User: The target is the group 3 truncated hemoglobin ctb from Alphaproteobacteria: MTPDRSPRADITRSDIRSLLTLFYARVRADETIGPIFRHHIGDDDATWAVHLAKIEDFWANVMLRDRAYQGNPMQTHLGMPEIKSHHFDVWLTLFEQTAQEVLSPDKAKLFDLMARRIGQSLLMGMQRVYSGQVPNLG

The starting design is a 90-residue minibinder: SKEEAEEELRRLLKELIPELRALKKKLIKEGYSEKEIKMTLHFKAFLFFGVYMPDEAQNQDGFYAFMDFVSNEIDIDLSEVDISQILEYI

Here is the predicted structure of the unmutated complex.
């Protein structure tokens, strides 16, 4: 069974920081999604550093089960309404490519798996049909 | 083993629901709007689903069933996500 319930023991905060530093430099420069991110977050490196620290905490929760992410309220009025599924495809592709460049193959696979699972959950959350079913755990 | 994975998931779910209820209470006490509370709780539930739910549940039916379960358990409707509001945080 795939070990998607637990990150591999070798992943570190340094891995996350190295990945995110290069990844978001590429996002900012990308012709397709860069303008959207820069419009909403800005061009200032200090502002981006604060933003990246929050993203690092998110990925630490995902990959290390580090409960440092405290679930701070999201700014629901600030979203990126321009983002469509094809923009997210670009985001995922950059993430995968950067992970492969920065990390060992085993680590890059885990980051790619988690990014794609999280992304699929985001896309599915936009379409709702209520059911009375509890989660199917077997 | 499959049995061990299912038991661990049940344990994690038992931890999630009280955590979300406590977070809901905290956010209400701190004066956040209903919209802000819903998005925060939705984000934590969505994150749990993506990280911990098994591969066979990683589909539309599984996601909707999970979110409905959580919504009922914490007495708040988590039925909608705006992907544009979350992508900047991942």
């Amino acid at each position: 069974m795939t070990p998607d319930r637990s990150p591999r023991a070798d992943i570190t905060r340094s891995d996350i920081r190295s990945l995110l530093t290069l990844f978001y430099a590429r996002v900012r420069a990308d012709e397709t999604i860069g303008p959207i991110f820069r419009h909403h977050i800005g061009d200032d490196d200090a502002t981006w550093a604060v933003h990246l620290a929050k993203i690092e905490d998110f990925w630490a929760n995902v990959m290390l089960r580090d409960r440092a992410y405290q679930g701070n309220p999201m700014q629901t009025h600030l979203g990126m309404p321009e983002i469509k599924s094809h923009h997210f495809d670009v985001w995922l592709t950059l993430f995968e490519q950067t992970a492969q460049e920065v990390l060992s193959p085993d680590k890059a696979k885990l980051f790619d798996l988690m990014a794609r699972r999280i992304g699929q959950s985001l896309l599915m959350g936009m379409q709702r049909v209520y059911s009375g079913q509890v989660p199917n755990l077997g | 083993s499959k049995e061990e994975a299912e038991e661990e998931l049940r344990r994690l779910l038992k931890e999630l629901i009280p955590e979300l209820r406590a977070l809901k209470k905290k956010l209400i006490k701190e004066g956040y709007s209903e919209k802000e509370i819903k998005m925060t709780l939705h984000f934590k539930a969505f994150l749990f689903f993506g990280v911990y739910m098994p591969d066979e549940a990683q589909n539309q039916d599984g996601f909707y069933a999970f979110m409905d379960f959580v919504s009922n358990e914490i007495d708040i409707d988590l039925s909608e996500v705006d992907i544009s509001q979350i992508l900047e945080y991942i």

Where do they meet?

Reply: Mainly the binder's second, third and fourth helices face the target, covering helical residues such as Phe58, Trp91 and Leu122 and the loop around Met74. All structures and effects described here come from computer models, with no experimental test.

User: Take that as the working design. In binder helix 3, Asp68 forms a salt bridge with target Arg128. What does glutamate in place of Asp68 do?

Reply: Predicted affinity is about the same, so aspartate stays. Glutamate loses the bridge and only grazes target Leu137, suggesting that this charge pair contributes little.

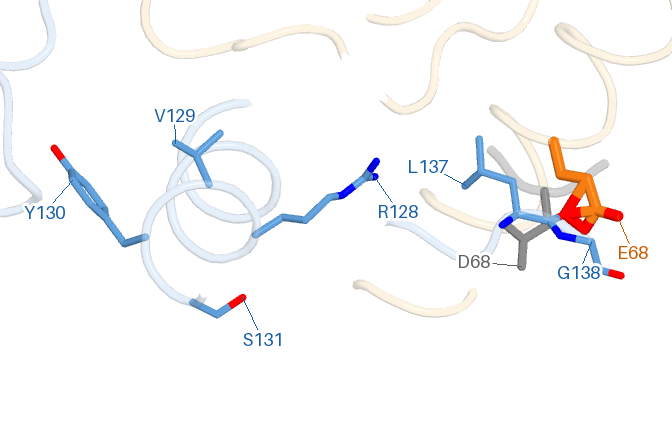
Glutamate (orange) in place of binder Asp68 (gray), with target residues including Arg128 and Leu137 in blue. The close-ups each come from a single predicted structure, whose polar contacts are dashed; some don't hold up in repeat predictions, and the text doesn't count them.

User: And asparagine in place of Leu23, a helix 1 residue that brushes target Gly71 and Gln70?

Reply: The predicted effect is neutral, and leucine remains. The asparagine cannot be placed reliably, so its contacts are unknown.

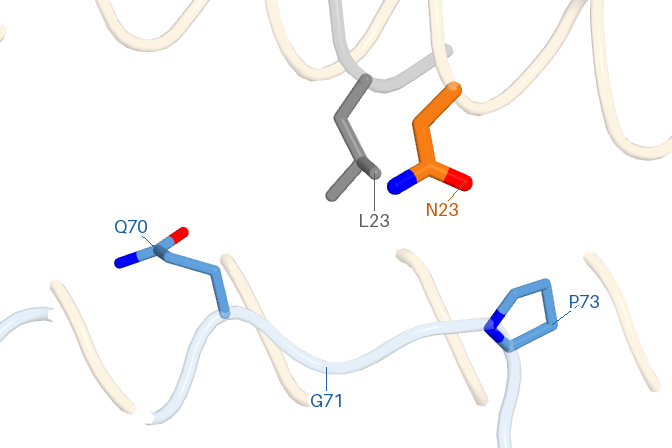
Asparagine in place of binder Leu23, with target Gln70, Gly71 and Pro73.

User: Glu6, in the same helix, has no stable contact with the target. What about isoleucine in its place?

Reply: Predicted affinity holds level, and the mutant is set aside. Isoleucine finds no partner either, and a few contacts elsewhere lapse, including binder Val51 against target Met114.

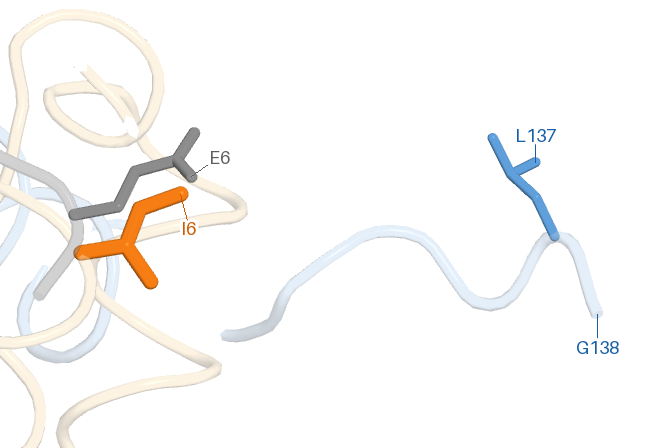
Isoleucine in place of binder Glu6, with target Leu137 and Gly138.

User: And leucine in place of Glu6?

Reply: Again the predicted effect is neutral, so glutamate stays. Leucine's placement is uncertain, but this position seems to offer a hydrophobic side chain nothing useful.

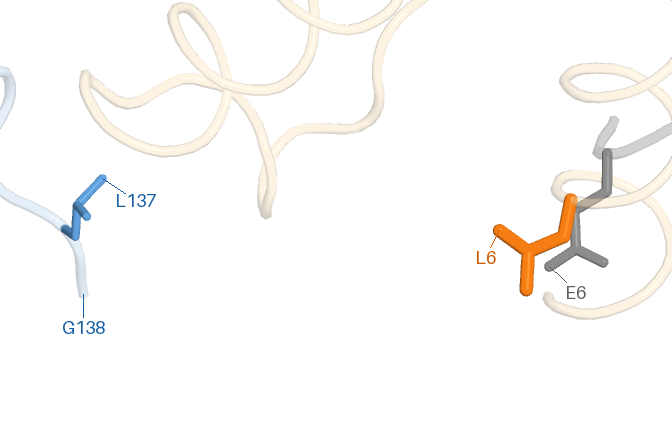
Leucine in place of binder Glu6, with target Leu137 and Gly138.

User: The binder's terminal Ile90 rests against target Phe58 and Trp91, while its backbone hydrogen-bonds to target Tyr24 and Trp59. How does leucine fare in its place?

Reply: There is no clear change in predicted affinity, and isoleucine is retained. Leucine's contacts are unresolved, though its similar size and hydrophobicity may let it stand in.

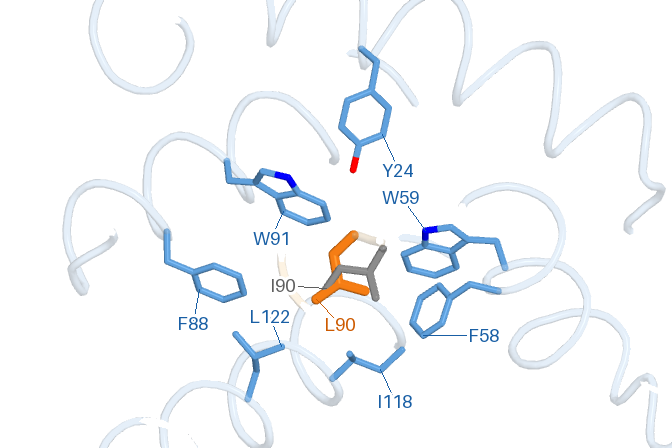
Leucine in place of binder Ile90, with target Tyr24, Phe58, Trp59 and Trp91.

User: What about tryptophan in place of Tyr32, together with threonine in place of Lys35? The loop tyrosine lies on target Pro73, and the helix 2 lysine grazes target Thr76.

Reply: Their joint predicted effect is neutral, and neither is kept. Tryptophan covers target Pro73 and Gln75, threonine still skims Thr76, and binder Val51 leaves target Met114.

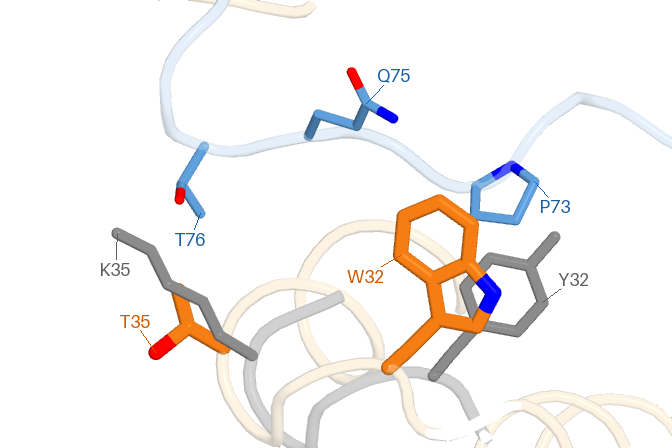
Tryptophan and threonine in place of binder Tyr32 and Lys35, with target Pro73, Gln75 and Thr76.

User: Lys44 in helix 2 just reaches target Tyr69. What happens with arginine in its place?

Reply: Predicted affinity scarcely moves, so lysine stays. Arginine preserves the positive charge, but where it settles is unclear.

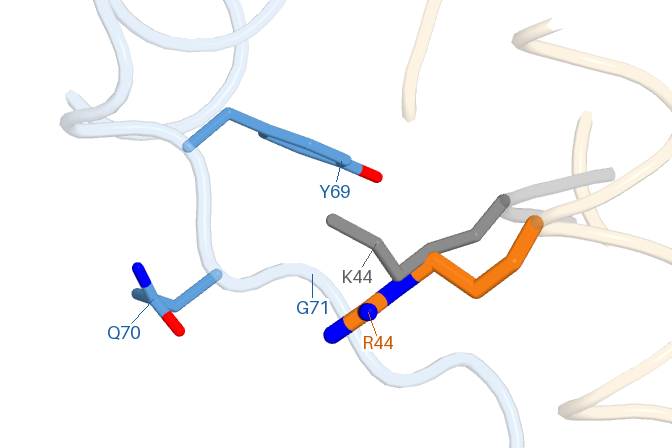
Arginine in place of binder Lys44, with target Tyr69, Gln70 and Gly71.

User: And threonine in place of Leu47, which sits in helix 2 against target Phe58?

Reply: Predicted affinity is much higher, and this mutant becomes the working design. Threonine still meets Phe58. The backbone at binder Phe46 and Gly50 gains hydrogen bonds to target Ser121, and binder Glu8 forms a salt bridge with target Arg65, although some packing is lost, including binder Phe43 on target Tyr69. The smaller side chain probably lets the helix seat itself more favorably.

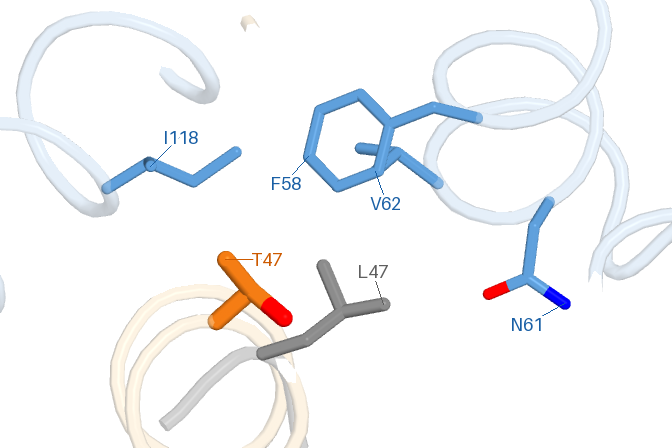
Threonine in place of binder Leu47, with target Phe58, Val62 and Ile118.

User: Leu87 in helix 4 lies among target Phe37, Ile83, Phe88 and Trp91. What does valine do in its place?

Reply: The predicted effect is strongly negative, so leucine stays. Valine loses those partners and touches target Leu122 instead. It is probably too short to fill this largely aromatic pocket, and its branching near the backbone suits a helix less well.

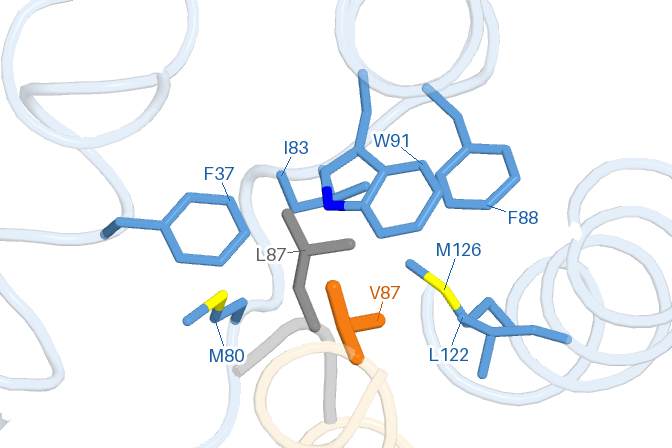
Valine in place of binder Leu87, with target Phe37, Phe88, Trp91 and Leu122.

User: What about glutamine in place of Arg11, whose charge in helix 1 lies near that of target Arg65?

Reply: Predicted affinity is essentially unchanged, and arginine remains. Glutamine removes the pairing of like charges and makes no lasting target contact, so any repulsion seems to cost little.

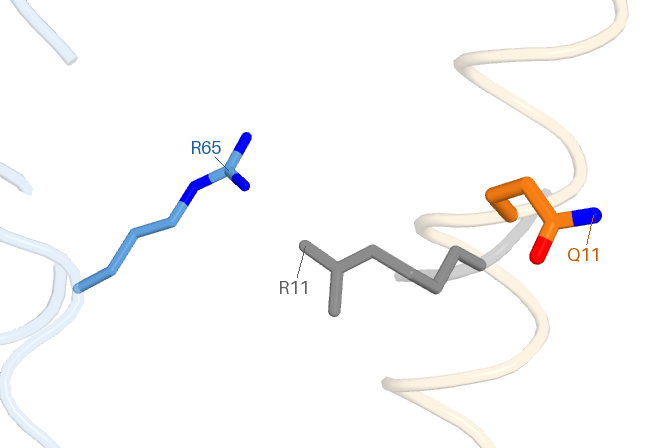
Glutamine in place of binder Arg11, with target Arg65.

User: Consider asparagine in place of Tyr64 plus leucine in place of Glu88. The helix 3 tyrosine leans on target Arg128. The helix 4 glutamate touches target Phe37, His40, Ile41 and His51, hydrogen-bonding to both histidines.

Reply: The predicted effect is positive, and both substitutions enter the working design. Asparagine only brushes Arg128. Leucine keeps the packing against Phe37 and His40 and the backbone bond to His51. Nearby, binder Ser84 gains target Ile83 and Met126, while binder Leu87 trades target Phe37 for His87. A nonpolar residue 88 may suit this partly hydrophobic patch, but neither substitution can be credited alone.

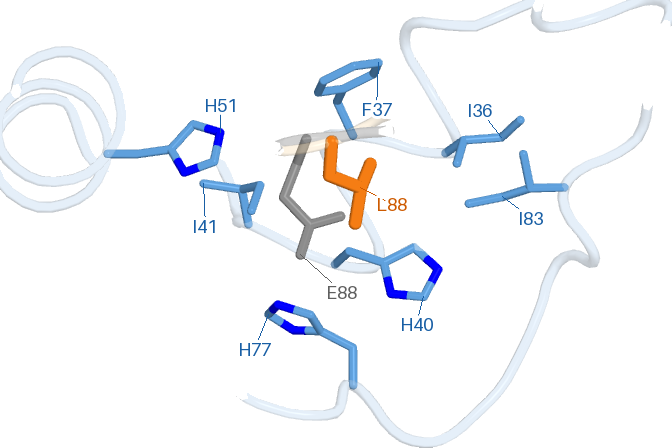
Leucine in place of binder Glu88, with target Phe37, His40 and His51.

User: Met39 in helix 2 lies against target Met74. How does glutamine fare in its place?

Reply: This mutant has lower predicted affinity and is dropped. Glutamine still meets Met74, but binder Lys35 and Ser84 lose target packing, even as hydrogen bonds appear elsewhere. A polar amide is plausibly a poorer neighbor for the target's methionine.

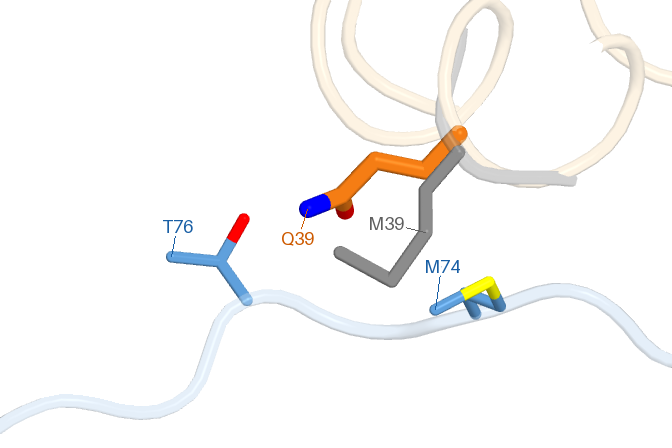
Glutamine in place of binder Met39, with target Met74 and Thr76.

User: And proline in place of the binder's Ile83, a loop residue touching target Leu122, Gly125 and Met126?

Reply: The predicted effect is neutral, leaving isoleucine in the working design. Proline keeps the same partners, so the loop apparently accommodates its ring.

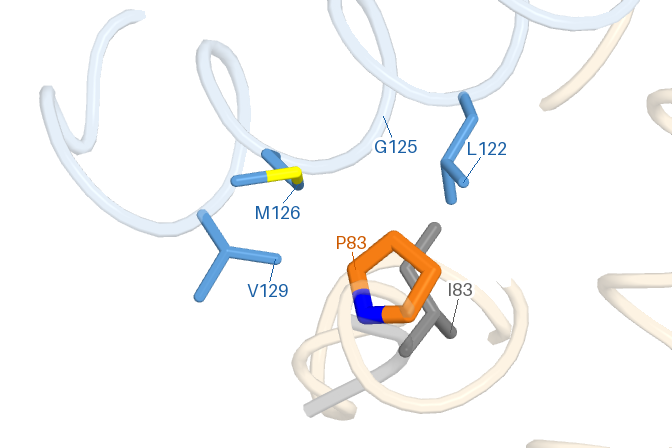
Proline in place of binder Ile83, with target Leu122, Gly125 and Met126.

User: What about arginine in place of Lys44 with isoleucine in place of Gly50, both in helix 2? The lysine now grazes target Gln70, and the glycine backbone hydrogen-bonds to target Arg117 and Ser121.

Reply: Predicted affinity comes out similar, and neither is adopted. Arginine skims the target loop around Gln70. Isoleucine adds packing against target Val62, Arg117 and Ile118, but the backbone bonds from binder positions 46 and 50 to Ser121 disappear. Gains and losses may cancel.

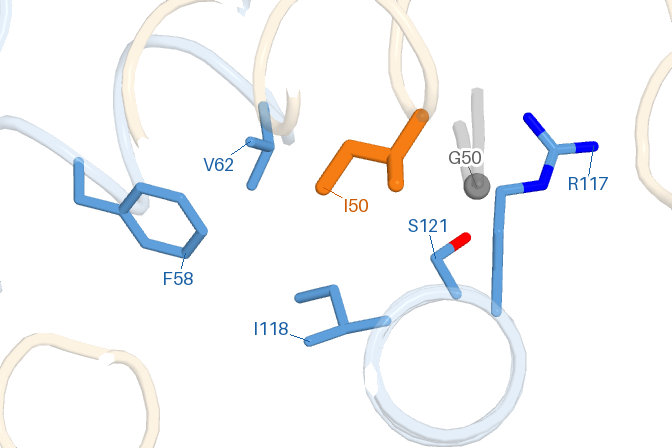
Isoleucine in place of binder Gly50, with target Val62, Arg117, Ile118 and Ser121.

User: Ile86 in helix 4 now rests on target Met74. What does alanine do in its place?

Reply: Predicted affinity is higher, so alanine joins the working design. It only lightly touches target Met74 and Leu122, but binder Ile83 shifts onto Met74. Binder Glu36 and Tyr89 also gain hydrogen bonds to target Thr76 and the Gln75 backbone, respectively. Removing bulk may let the neighbors fit this target loop better.

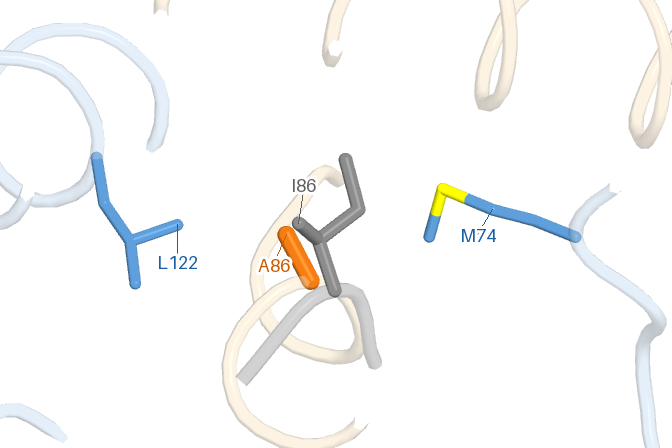
Alanine in place of binder Ile86, with target Met74 and Leu122.

User: And aspartate in place of Glu80, a loop residue in glancing contact with target Val129?

Reply: No real difference in affinity is predicted, and glutamate stays. Aspartate has the same charge and the same marginal contact.

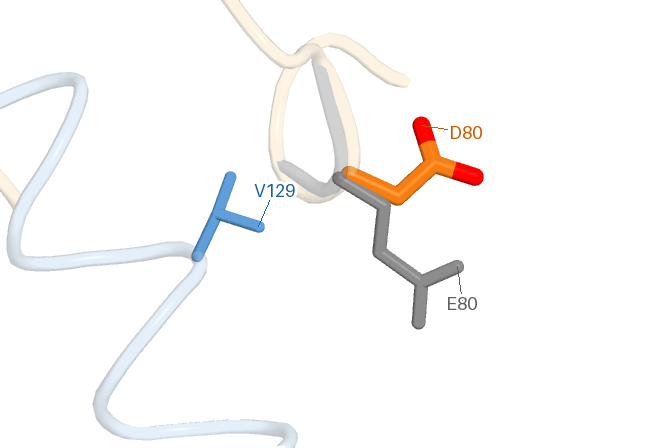
Aspartate in place of binder Glu80, with target Val129.

User: Phe46 in helix 2 covers target Ser121 and Leu122, with a backbone hydrogen bond to the serine. What about methionine in its place?

Reply: The predicted effect is neutral, and phenylalanine remains. Methionine reproduces those contacts, suggesting that an aromatic ring is unnecessary here.

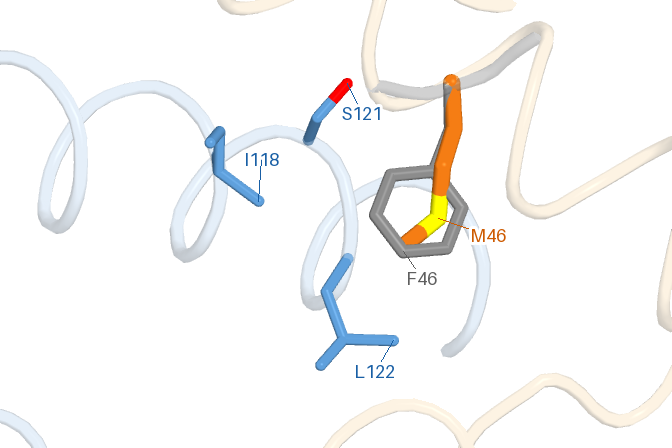
Methionine in place of binder Phe46, with target Ile118, Ser121 and Leu122.

User: Which design ranks best overall?

Reply: The one carrying Thr47, Asn64, Ala86 and Leu88, with a confidently modelled interface and much higher predicted affinity than the start: SKEEAEEELRRLLKELIPELRALKKKLIKEGYSEKEIKMTLHFKAFTFFGVYMPDEAQNQDGFNAFMDFVSNEIDIDLSEVDISQALLYI

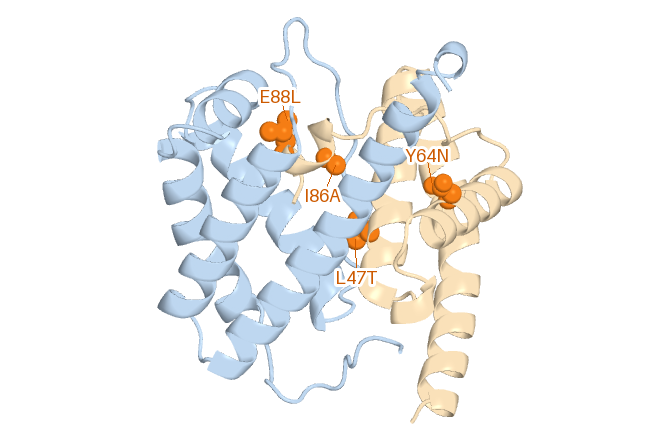
The whole final complex, with the target pale blue, the binder pale orange and side chains differing from the start as orange spheres.

User: What does this target want from a binder?

Reply: In binder helix 4, the predictions favor leucine at 87, reaching into the pocket around target Phe88 and Trp91, with a small alanine beside it at 86. Leucine at 88 is favored jointly with asparagine at 64, and either isoleucine or leucine serves at the terminal position 90.

Along binder helix 2, they favor compact threonine at 47 against target Phe58, methionine at 39 against target Met74, and a sizeable hydrophobic residue at 46. Glycine suffices at 50, where the backbone bonds to target Arg117 and Ser121.

They argue against shortening binder Leu87 to valine, putting polar glutamine at 39, or restoring the bulkier residues at 47 and 86. Changes to peripheral charged residues offer little predicted gain.